Biochemist: The target is a bacterial plasmid stabilization system protein: MKIRFLKPAQAEVDDAVLWYDSQSFGLGTQFLDDLDRAVRRIVSYPLSCPAIEPNLRRCLLSRFPYGLIYGVGADTIIVVAVSHLHREPRYWINRILNEGK

The starting binder is a nanobody, numbered sequentially along its chain: AVQLQASGGGFVQPGGSLRLSCAASGFTFDDYVIGWFRQAPGKEREFVSAIRIKYGKTYYADSVKGRFTISRDNSKNTVYLQMNSLRAEDTATYYCAATDDWDPLGPRDYDYWGQGTQVTVSS

Computed backbone of the complex, before any changes:
Amino acid sequence: MKIRFLKPAQAEVDDAVLWYDSQSFGLGTQFLDDLDRAVRRIVSYPLSCPAIEPNLRRCLLSRFPYGLIYGVGADTIIVVAVSHLHREPRYWINRILNEGK
Amino acid sequence: AVQLQASGGGFVQPGGSLRLSCAASGFTFDDYVIGWFRQAPGKEREFVSAIRIKYGKTYYADSVKGRFTISRDNSKNTVYLQMNSLRAEDTATYYCAATDDWDPLGPRDYDYWGQGTQVTVSS
Repeated sequence: MKIRFLKPAQAEVDDAVLWYDSQSFGLGTQFLDDLDRAVRRIVSYPLSCPAIEPNLRRCLLSRFPYGLIYGVGADTIIVVAVSHLHREPRYWINRILNEGK
Repeated sequence: AVQLQASGGGFVQPGGSLRLSCAASGFTFDDYVIGWFRQAPGKEREFVSAIRIKYGKTYYADSVKGRFTISRDNSKNTVYLQMNSLRAEDTATYYCAATDDWDPLGPRDYDYWGQGTQVTVSS
């Protein structure tokens, strides 16, 4: 099953990597490792993470305070956000309405 | 059009080294993962290594960890696979592939494929 990140979600990964690398050498790589583990869990078990909206689920990273917000399609998983847990809830909700066309 | 050109295969004795190259064109290099896969006769195509170009993040199959090193040269839009301590079981046709999908490990997740280059490890 393919997994794709919407461009705003990709930008959130970029920003997180930049931020963590500015805090300590190698920390951005550790963030990417944690993200990769979450991606592999989603691809292996797409329905295992809790639903947070009618077609969106959230998979938490284990070491970093982020969640992957994703939807499961027929043959593709779409990550709509890589959300810091302290950001305004549901700030990403319109990404599906705007990007899913 | 997206094009990938793999090169650098050949014959080598066990314990030897080879460097494969994958030259890419027709897309924004930083937006992609470039991966190496291999297929031996009678076996399924298997993942070898990949690099997420934007971050330089590398991935390796367990069977090649510590022996193979993937790297990039963004000025040449080229990915290299340095293969050291080669073994008979590394004999295969090696393919490079590209995807803008996040998951680097599955061949179904790669959209563009280069032609293969043969690596033969034999005494």

How does it sit?

Structural biologist: In CDR2, Lys54 and Tyr55 meet target Asp14, Lys57 pairs with target Asp33 and Asp36, and Tyr59 hydrogen-bonds to that same Asp36. In CDR3, Asp101 and Trp102 hydrogen-bond to the backbone of target Ile3, while Asp111 pairs with target Lys2. All structures and binding changes here are computed, not measured.

Biochemist: Evaluate the effect of binder Asp109 to Tyr on affinity.

Structural biologist: Predicted affinity falls sharply. Asp109 only grazes target Lys2, and the variant has no reliable pose, so contacts don't explain the drop.

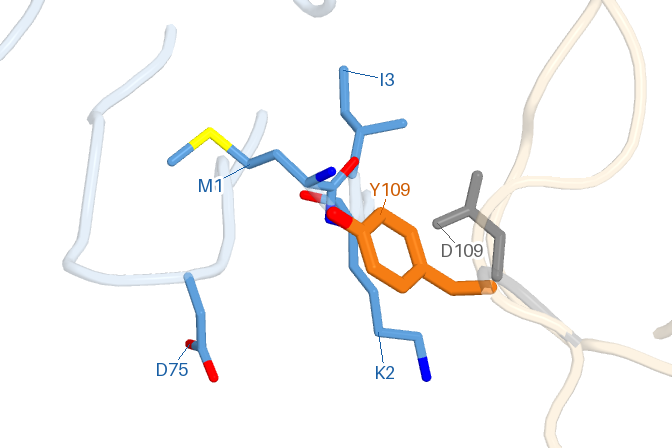
Asp109 (gray) to Tyr (orange), overlaid on the earlier pose, with target Met1, Lys2, Ile3 and Asp75 in blue. Only one of the repeated predictions is pictured each time, with dashes for its possible hydrogen bonds; a bond that most other predictions lack is treated as absent in the text.

Biochemist: Any binding penalty from Tyr59 to Gly with Asp109 to Asn?

Structural biologist: Yes, a large predicted one, with no dependable pose. Glycine cannot supply tyrosine's hydrogen bond to target Asp36, but either substitution could be responsible.

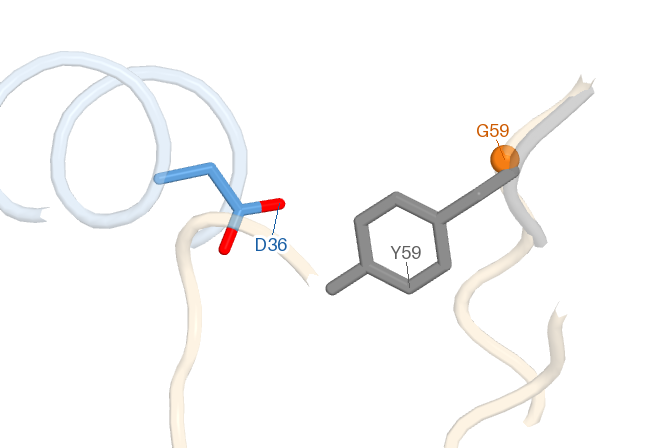
Tyr59 to Gly, overlaid on the earlier pose, with target Asp36.

Biochemist: Would Lys54 to Arg disrupt binding?

Structural biologist: No, it enhances predicted binding, and this design becomes the incumbent. Arginine keeps the salt bridge to target Asp14 and adds packing against target Gln10. Its broader charged group probably fits this helix better, although binder Trp102 loses some contacts.

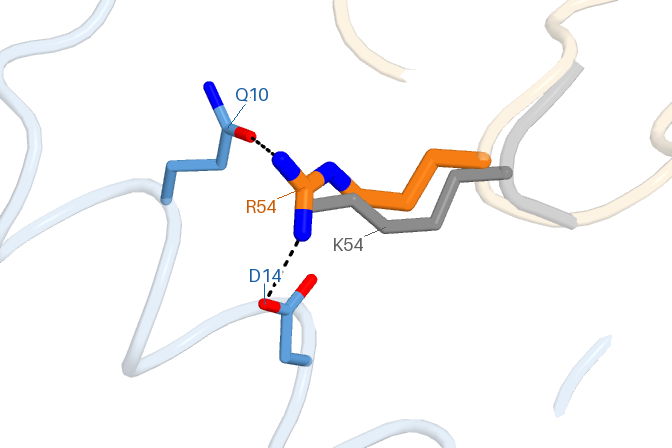
Lys54 to Arg, with target Gln10 and Asp14.

Biochemist: How do Arg54 to Lys, Asp101 to Ser and Asp103 to Glu alter recognition?

Structural biologist: Modelled recognition worsens. Ser101 preserves aspartate's contacts and Glu103 stays peripheral, so lysine's lost packing on target Gln10 and Asp14 is the likeliest cause.

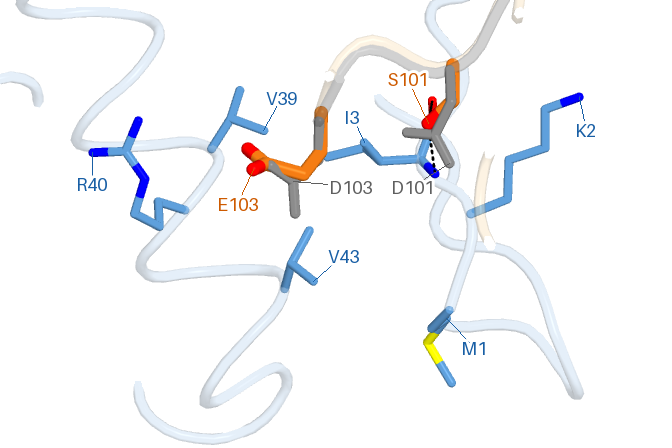
Asp101 to Ser and Asp103 to Glu, with target Lys2, Ile3, Val39 and Arg40.

Biochemist: Can you tell me whether Arg54 to Tyr damages the interface?

Structural biologist: Yes, binding is predicted to suffer. Tyrosine still rests against target Asp14, but the neutral ring forms no salt bridge and misses target Gln10.

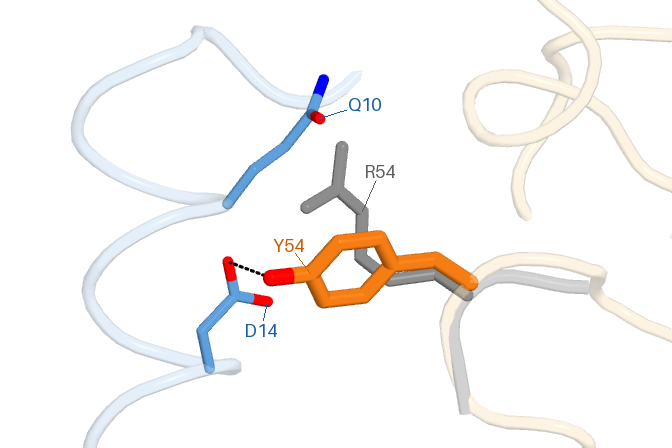
Arg54 to Tyr, with target Gln10 and Asp14.

Biochemist: Evaluate Asp100 to Asn with Pro104 to Val.

Structural biologist: There is no discernible effect on predicted affinity, so the incumbent stays. Asn100 loses a salt bridge to target Lys2, and position 104 remains out of contact. Binder Trp102 regains contacts with target Leu32, Asp36 and Val39, perhaps compensating.

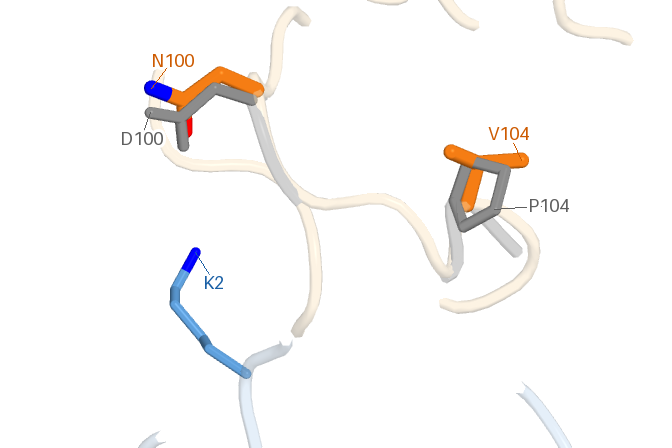
Asp100 to Asn and Pro104 to Val, with target Lys2.

Biochemist: Any penalty from Asp31 to Asn, Arg54 to Lys and Asp101 to Gln?

Structural biologist: Yes, a predicted penalty. Lys54 misses target Gln10, and Gln101 trades the hydrogen bond to target Ile3 for packing on target Arg4. Either loss could matter, while position 31 makes no lasting contact.

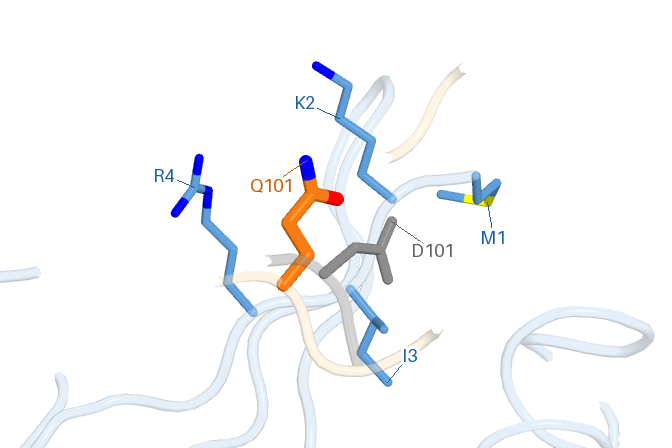
Asp101 to Gln, with target Lys2, Ile3 and Arg4.

Biochemist: Would Asp101 to Ser, Pro104 to Phe and Arg108 to Glu disrupt binding?

Structural biologist: No, they enhance predicted binding, and all three carry forward. Ser101 keeps the bond to target Ile3, Phe104 makes no stable contact, and Glu108 now brushes target Lys2. Binder Asp100 shifts its salt bridge to target Arg4. Replacing a positive residue near this basic strand may help, but no substitution is isolated.

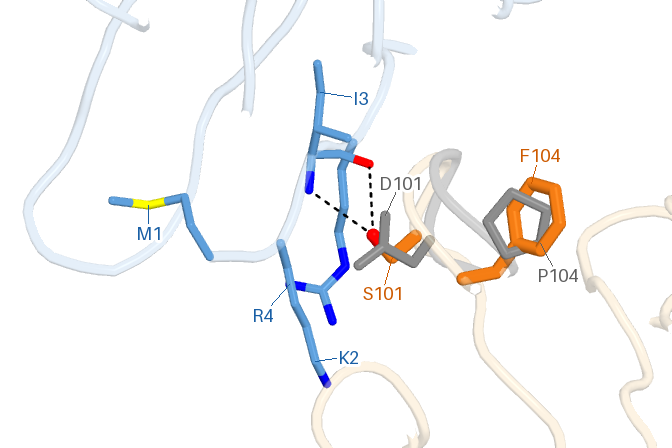
Asp101 to Ser and Pro104 to Phe, with target Lys2, Ile3 and Arg4.

Biochemist: How does Arg54 to Gly alter recognition?

Structural biologist: Predicted recognition worsens greatly. Without a side chain, the contacts with target Gln10 and Asp14 vanish, and glycine may also loosen the loop.

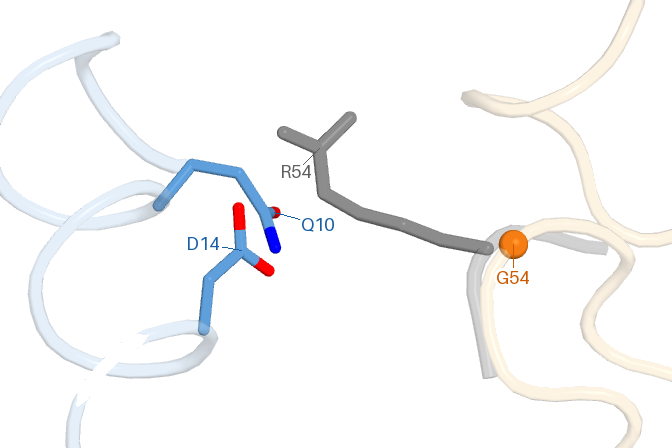
Arg54 to Gly, with target Gln10 and Asp14.

Biochemist: Do Lys57 to Leu, Tyr59 to Arg and Asp100 to Gln damage the interface?

Structural biologist: Yes, binding is expected to suffer badly. Leu57 gives up salt bridges to target Asp33 and Asp36. Arg59 picks up the former but abandons the latter, and Gln100 holds target Arg4 by a hydrogen bond instead of a salt bridge. The net loss of charge pairing probably matters.

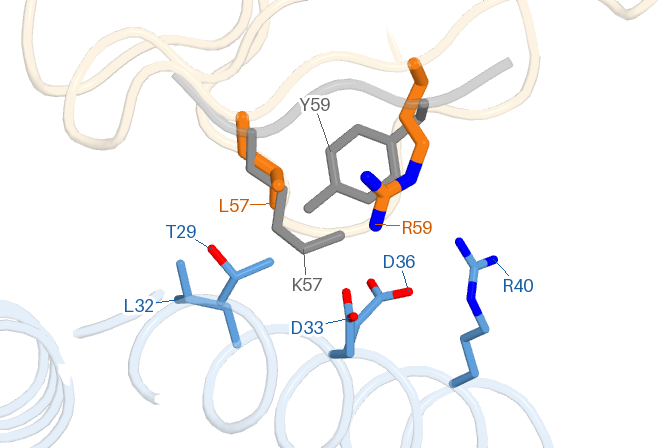
Lys57 to Leu and Tyr59 to Arg, with target Thr29, Asp33 and Asp36.

Biochemist: Evaluate Phe104 to Pro with Gly106 to Glu.

Structural biologist: Predicted affinity increases, making this the incumbent. Neither position holds the target before or after, so the effect seems indirect, perhaps through loop shape or charge. Binder Trp102 regains its hydrogen bond to target Asp36, and binder Asp109 settles against target Lys2.

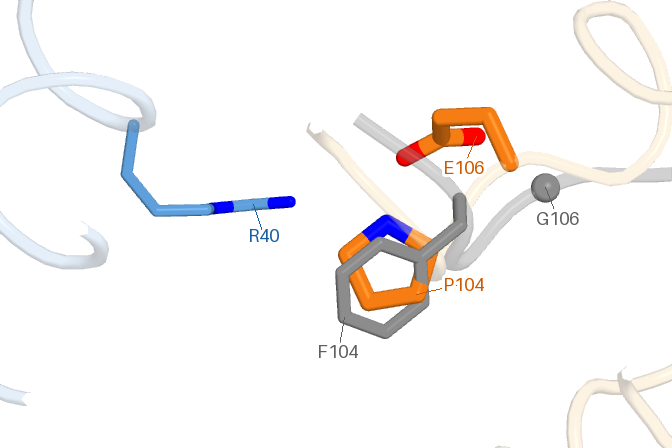
Phe104 to Pro and Gly106 to Glu, with target Arg40.

Biochemist: Any penalty from Ser101 to Leu, Asp103 to Val and Asp109 to Leu?

Structural biologist: Yes, a heavy predicted penalty. Leu101 loses the hydrogen bond to target Ile3, and binder Asp111 loses its salt bridge to target Lys2. Both leucines touch that lysine, but hydrophobic contact seems a poor replacement for polar pairing.

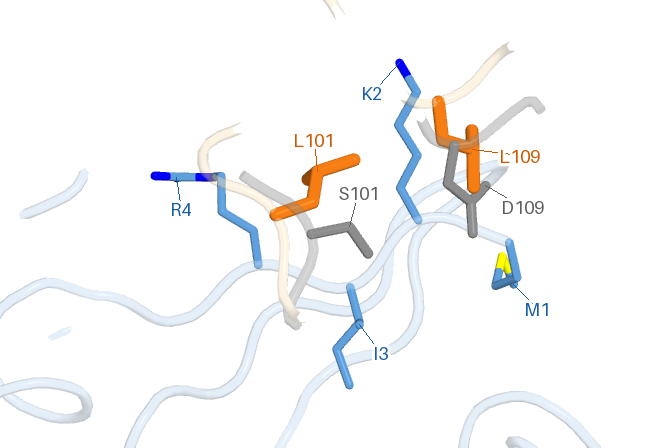
Ser101 to Leu and Asp109 to Leu, with target Lys2, Ile3 and Arg4.

Biochemist: Would Arg54 to Asn, Asp100 to Trp and Asp111 to Tyr disrupt binding?

Structural biologist: Yes, predicted binding is severely disrupted. The replaced residues form salt bridges to target Asp14, Lys2 and Arg4, which neutral side chains cannot. The variant can't be placed reliably, so its contacts are unknown.

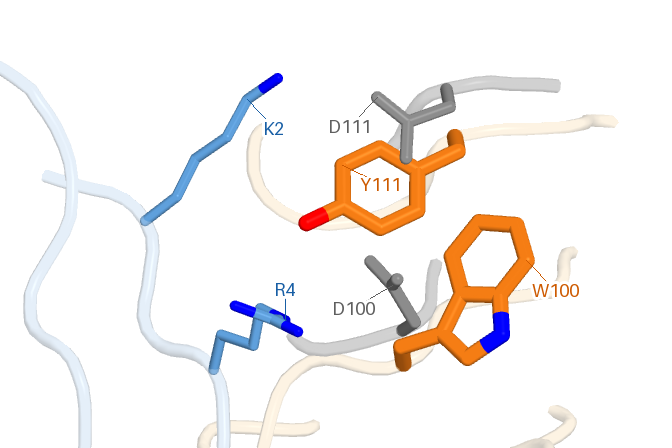
Asp100 to Trp and Asp111 to Tyr, overlaid on the earlier pose, with target Lys2 and Arg4.

Biochemist: How does Glu106 to Asp alter recognition?

Structural biologist: Modelled recognition is essentially unchanged, and Glu106 stays. Aspartate keeps the charge and only skims target Met1, so side-chain length seems to matter little here.

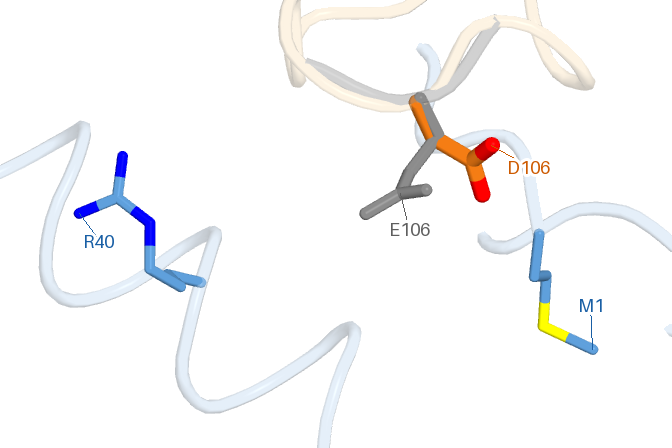
Glu106 to Asp, with target Met1 and Arg40.

Biochemist: Do Arg54 to Pro, Leu105 to Trp and Asp111 to Glu damage the interface?

Structural biologist: Yes, predicted binding suffers. Glu111 keeps the salt bridge to target Lys2, and Trp105 gains packing on target Arg40, but this apparently cannot offset proline's lost contacts with target Gln10 and Asp14.

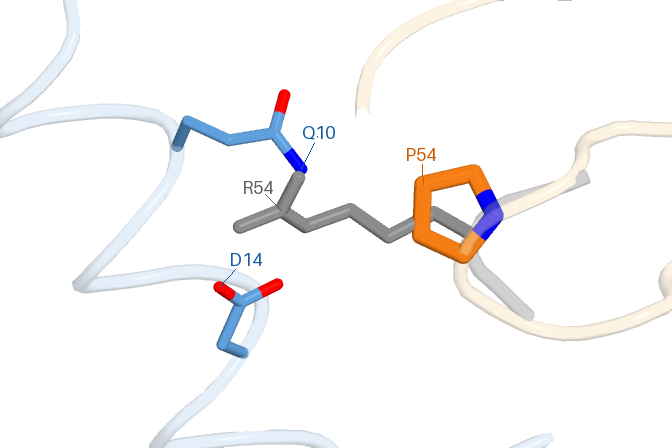
Arg54 to Pro, with target Gln10 and Asp14.

Biochemist: Evaluate Arg54 to Gln with Asp109 to Met.

Structural biologist: Computed affinity decreases steeply. Gln54 reduces the salt bridge with target Asp14 to a hydrogen bond, while Met109 lies against target Met1 and Lys2. Each removes a complementary charge, so both may contribute.

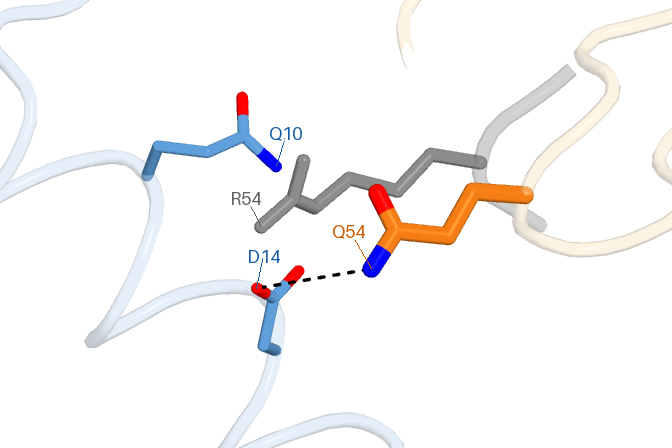
Arg54 to Gln, with target Gln10 and Asp14.

Biochemist: Any penalty from Asp100 to Trp, Leu105 to Glu and Asp109 to Glu?

Structural biologist: Yes, a large one is predicted. Glu105 gains a salt bridge to target Arg40, and Glu109 still touches target Lys2. However, Trp100 forfeits salt bridges to target Lys2 and Arg4, and binder Trp102 loses its backbone bond to target Ile3, suggesting a disturbed fit along the strand.

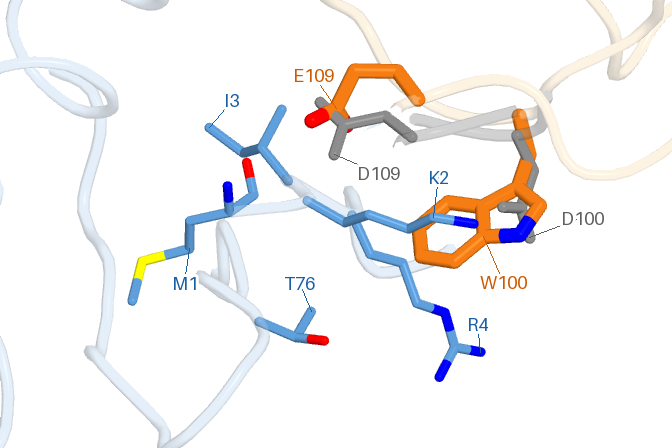
Asp100 to Trp and Asp109 to Glu, with target Lys2, Ile3 and Arg4.

Biochemist: Would Arg54 to Tyr, Lys57 to Trp and Trp102 to Arg disrupt binding?

Structural biologist: Yes, predicted binding is badly disrupted, and no trustworthy pose emerges. The CDR2 residues that form salt bridges are gone, and arginine probably suits target Phe5, Leu35 and Val39 poorly, since they are hydrophobic. These effects can't be separated.

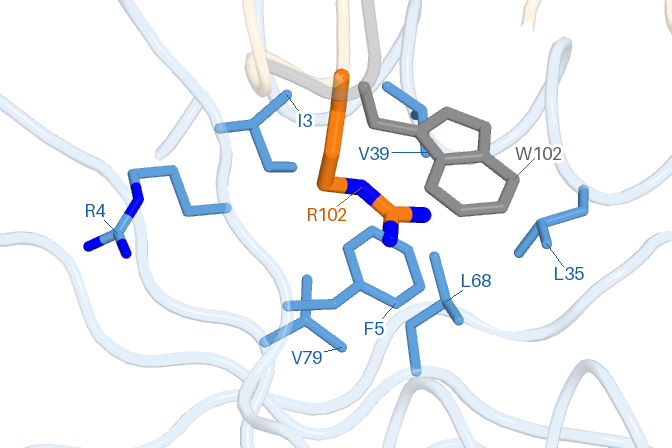
Trp102 to Arg, overlaid on the earlier pose, with target Ile3, Phe5, Leu35 and Val39.

Biochemist: Which design is best overall?

Structural biologist: The incumbent, predicted to bind far better than the start, carries Lys54 to Arg, Asp101 to Ser, Gly106 to Glu and Arg108 to Glu: AVQLQASGGGFVQPGGSLRLSCAASGFTFDDYVIGWFRQAPGKEREFVSAIRIRYGKTYYADSVKGRFTISRDNSKNTVYLQMNSLRAEDTATYYCAATDSWDPLEPEDYDYWGQGTQVTVSS

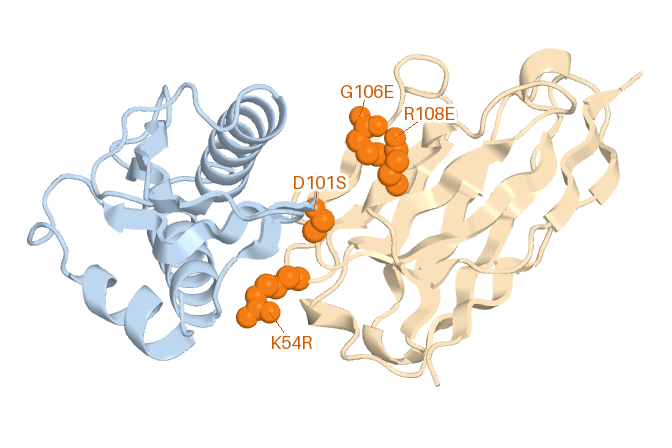
The final complex, with the target pale blue, the binder pale orange and side chains that differ from the start as orange spheres.

Biochemist: What does this target want from a binder?

Structural biologist: The predictions favor positive residues facing its acidic helices: Arg54 for target Asp14, and Lys57 for target Asp33 and Asp36, with binder Tyr55 and Tyr59 adding packing and hydrogen bonds. They favor an acidic CDR3, with Asp100, Asp109 and Asp111 around the strand bearing target Lys2 and Arg4. A small polar residue at 101 bonds to that strand's backbone, and Trp102 covers the neighbouring hydrophobic patch.

They disfavor replacing Arg54, removing the charge at 109, or putting bulky residues at 100 and 101. The evidence is firmest at 54, because most other positions change only in combination.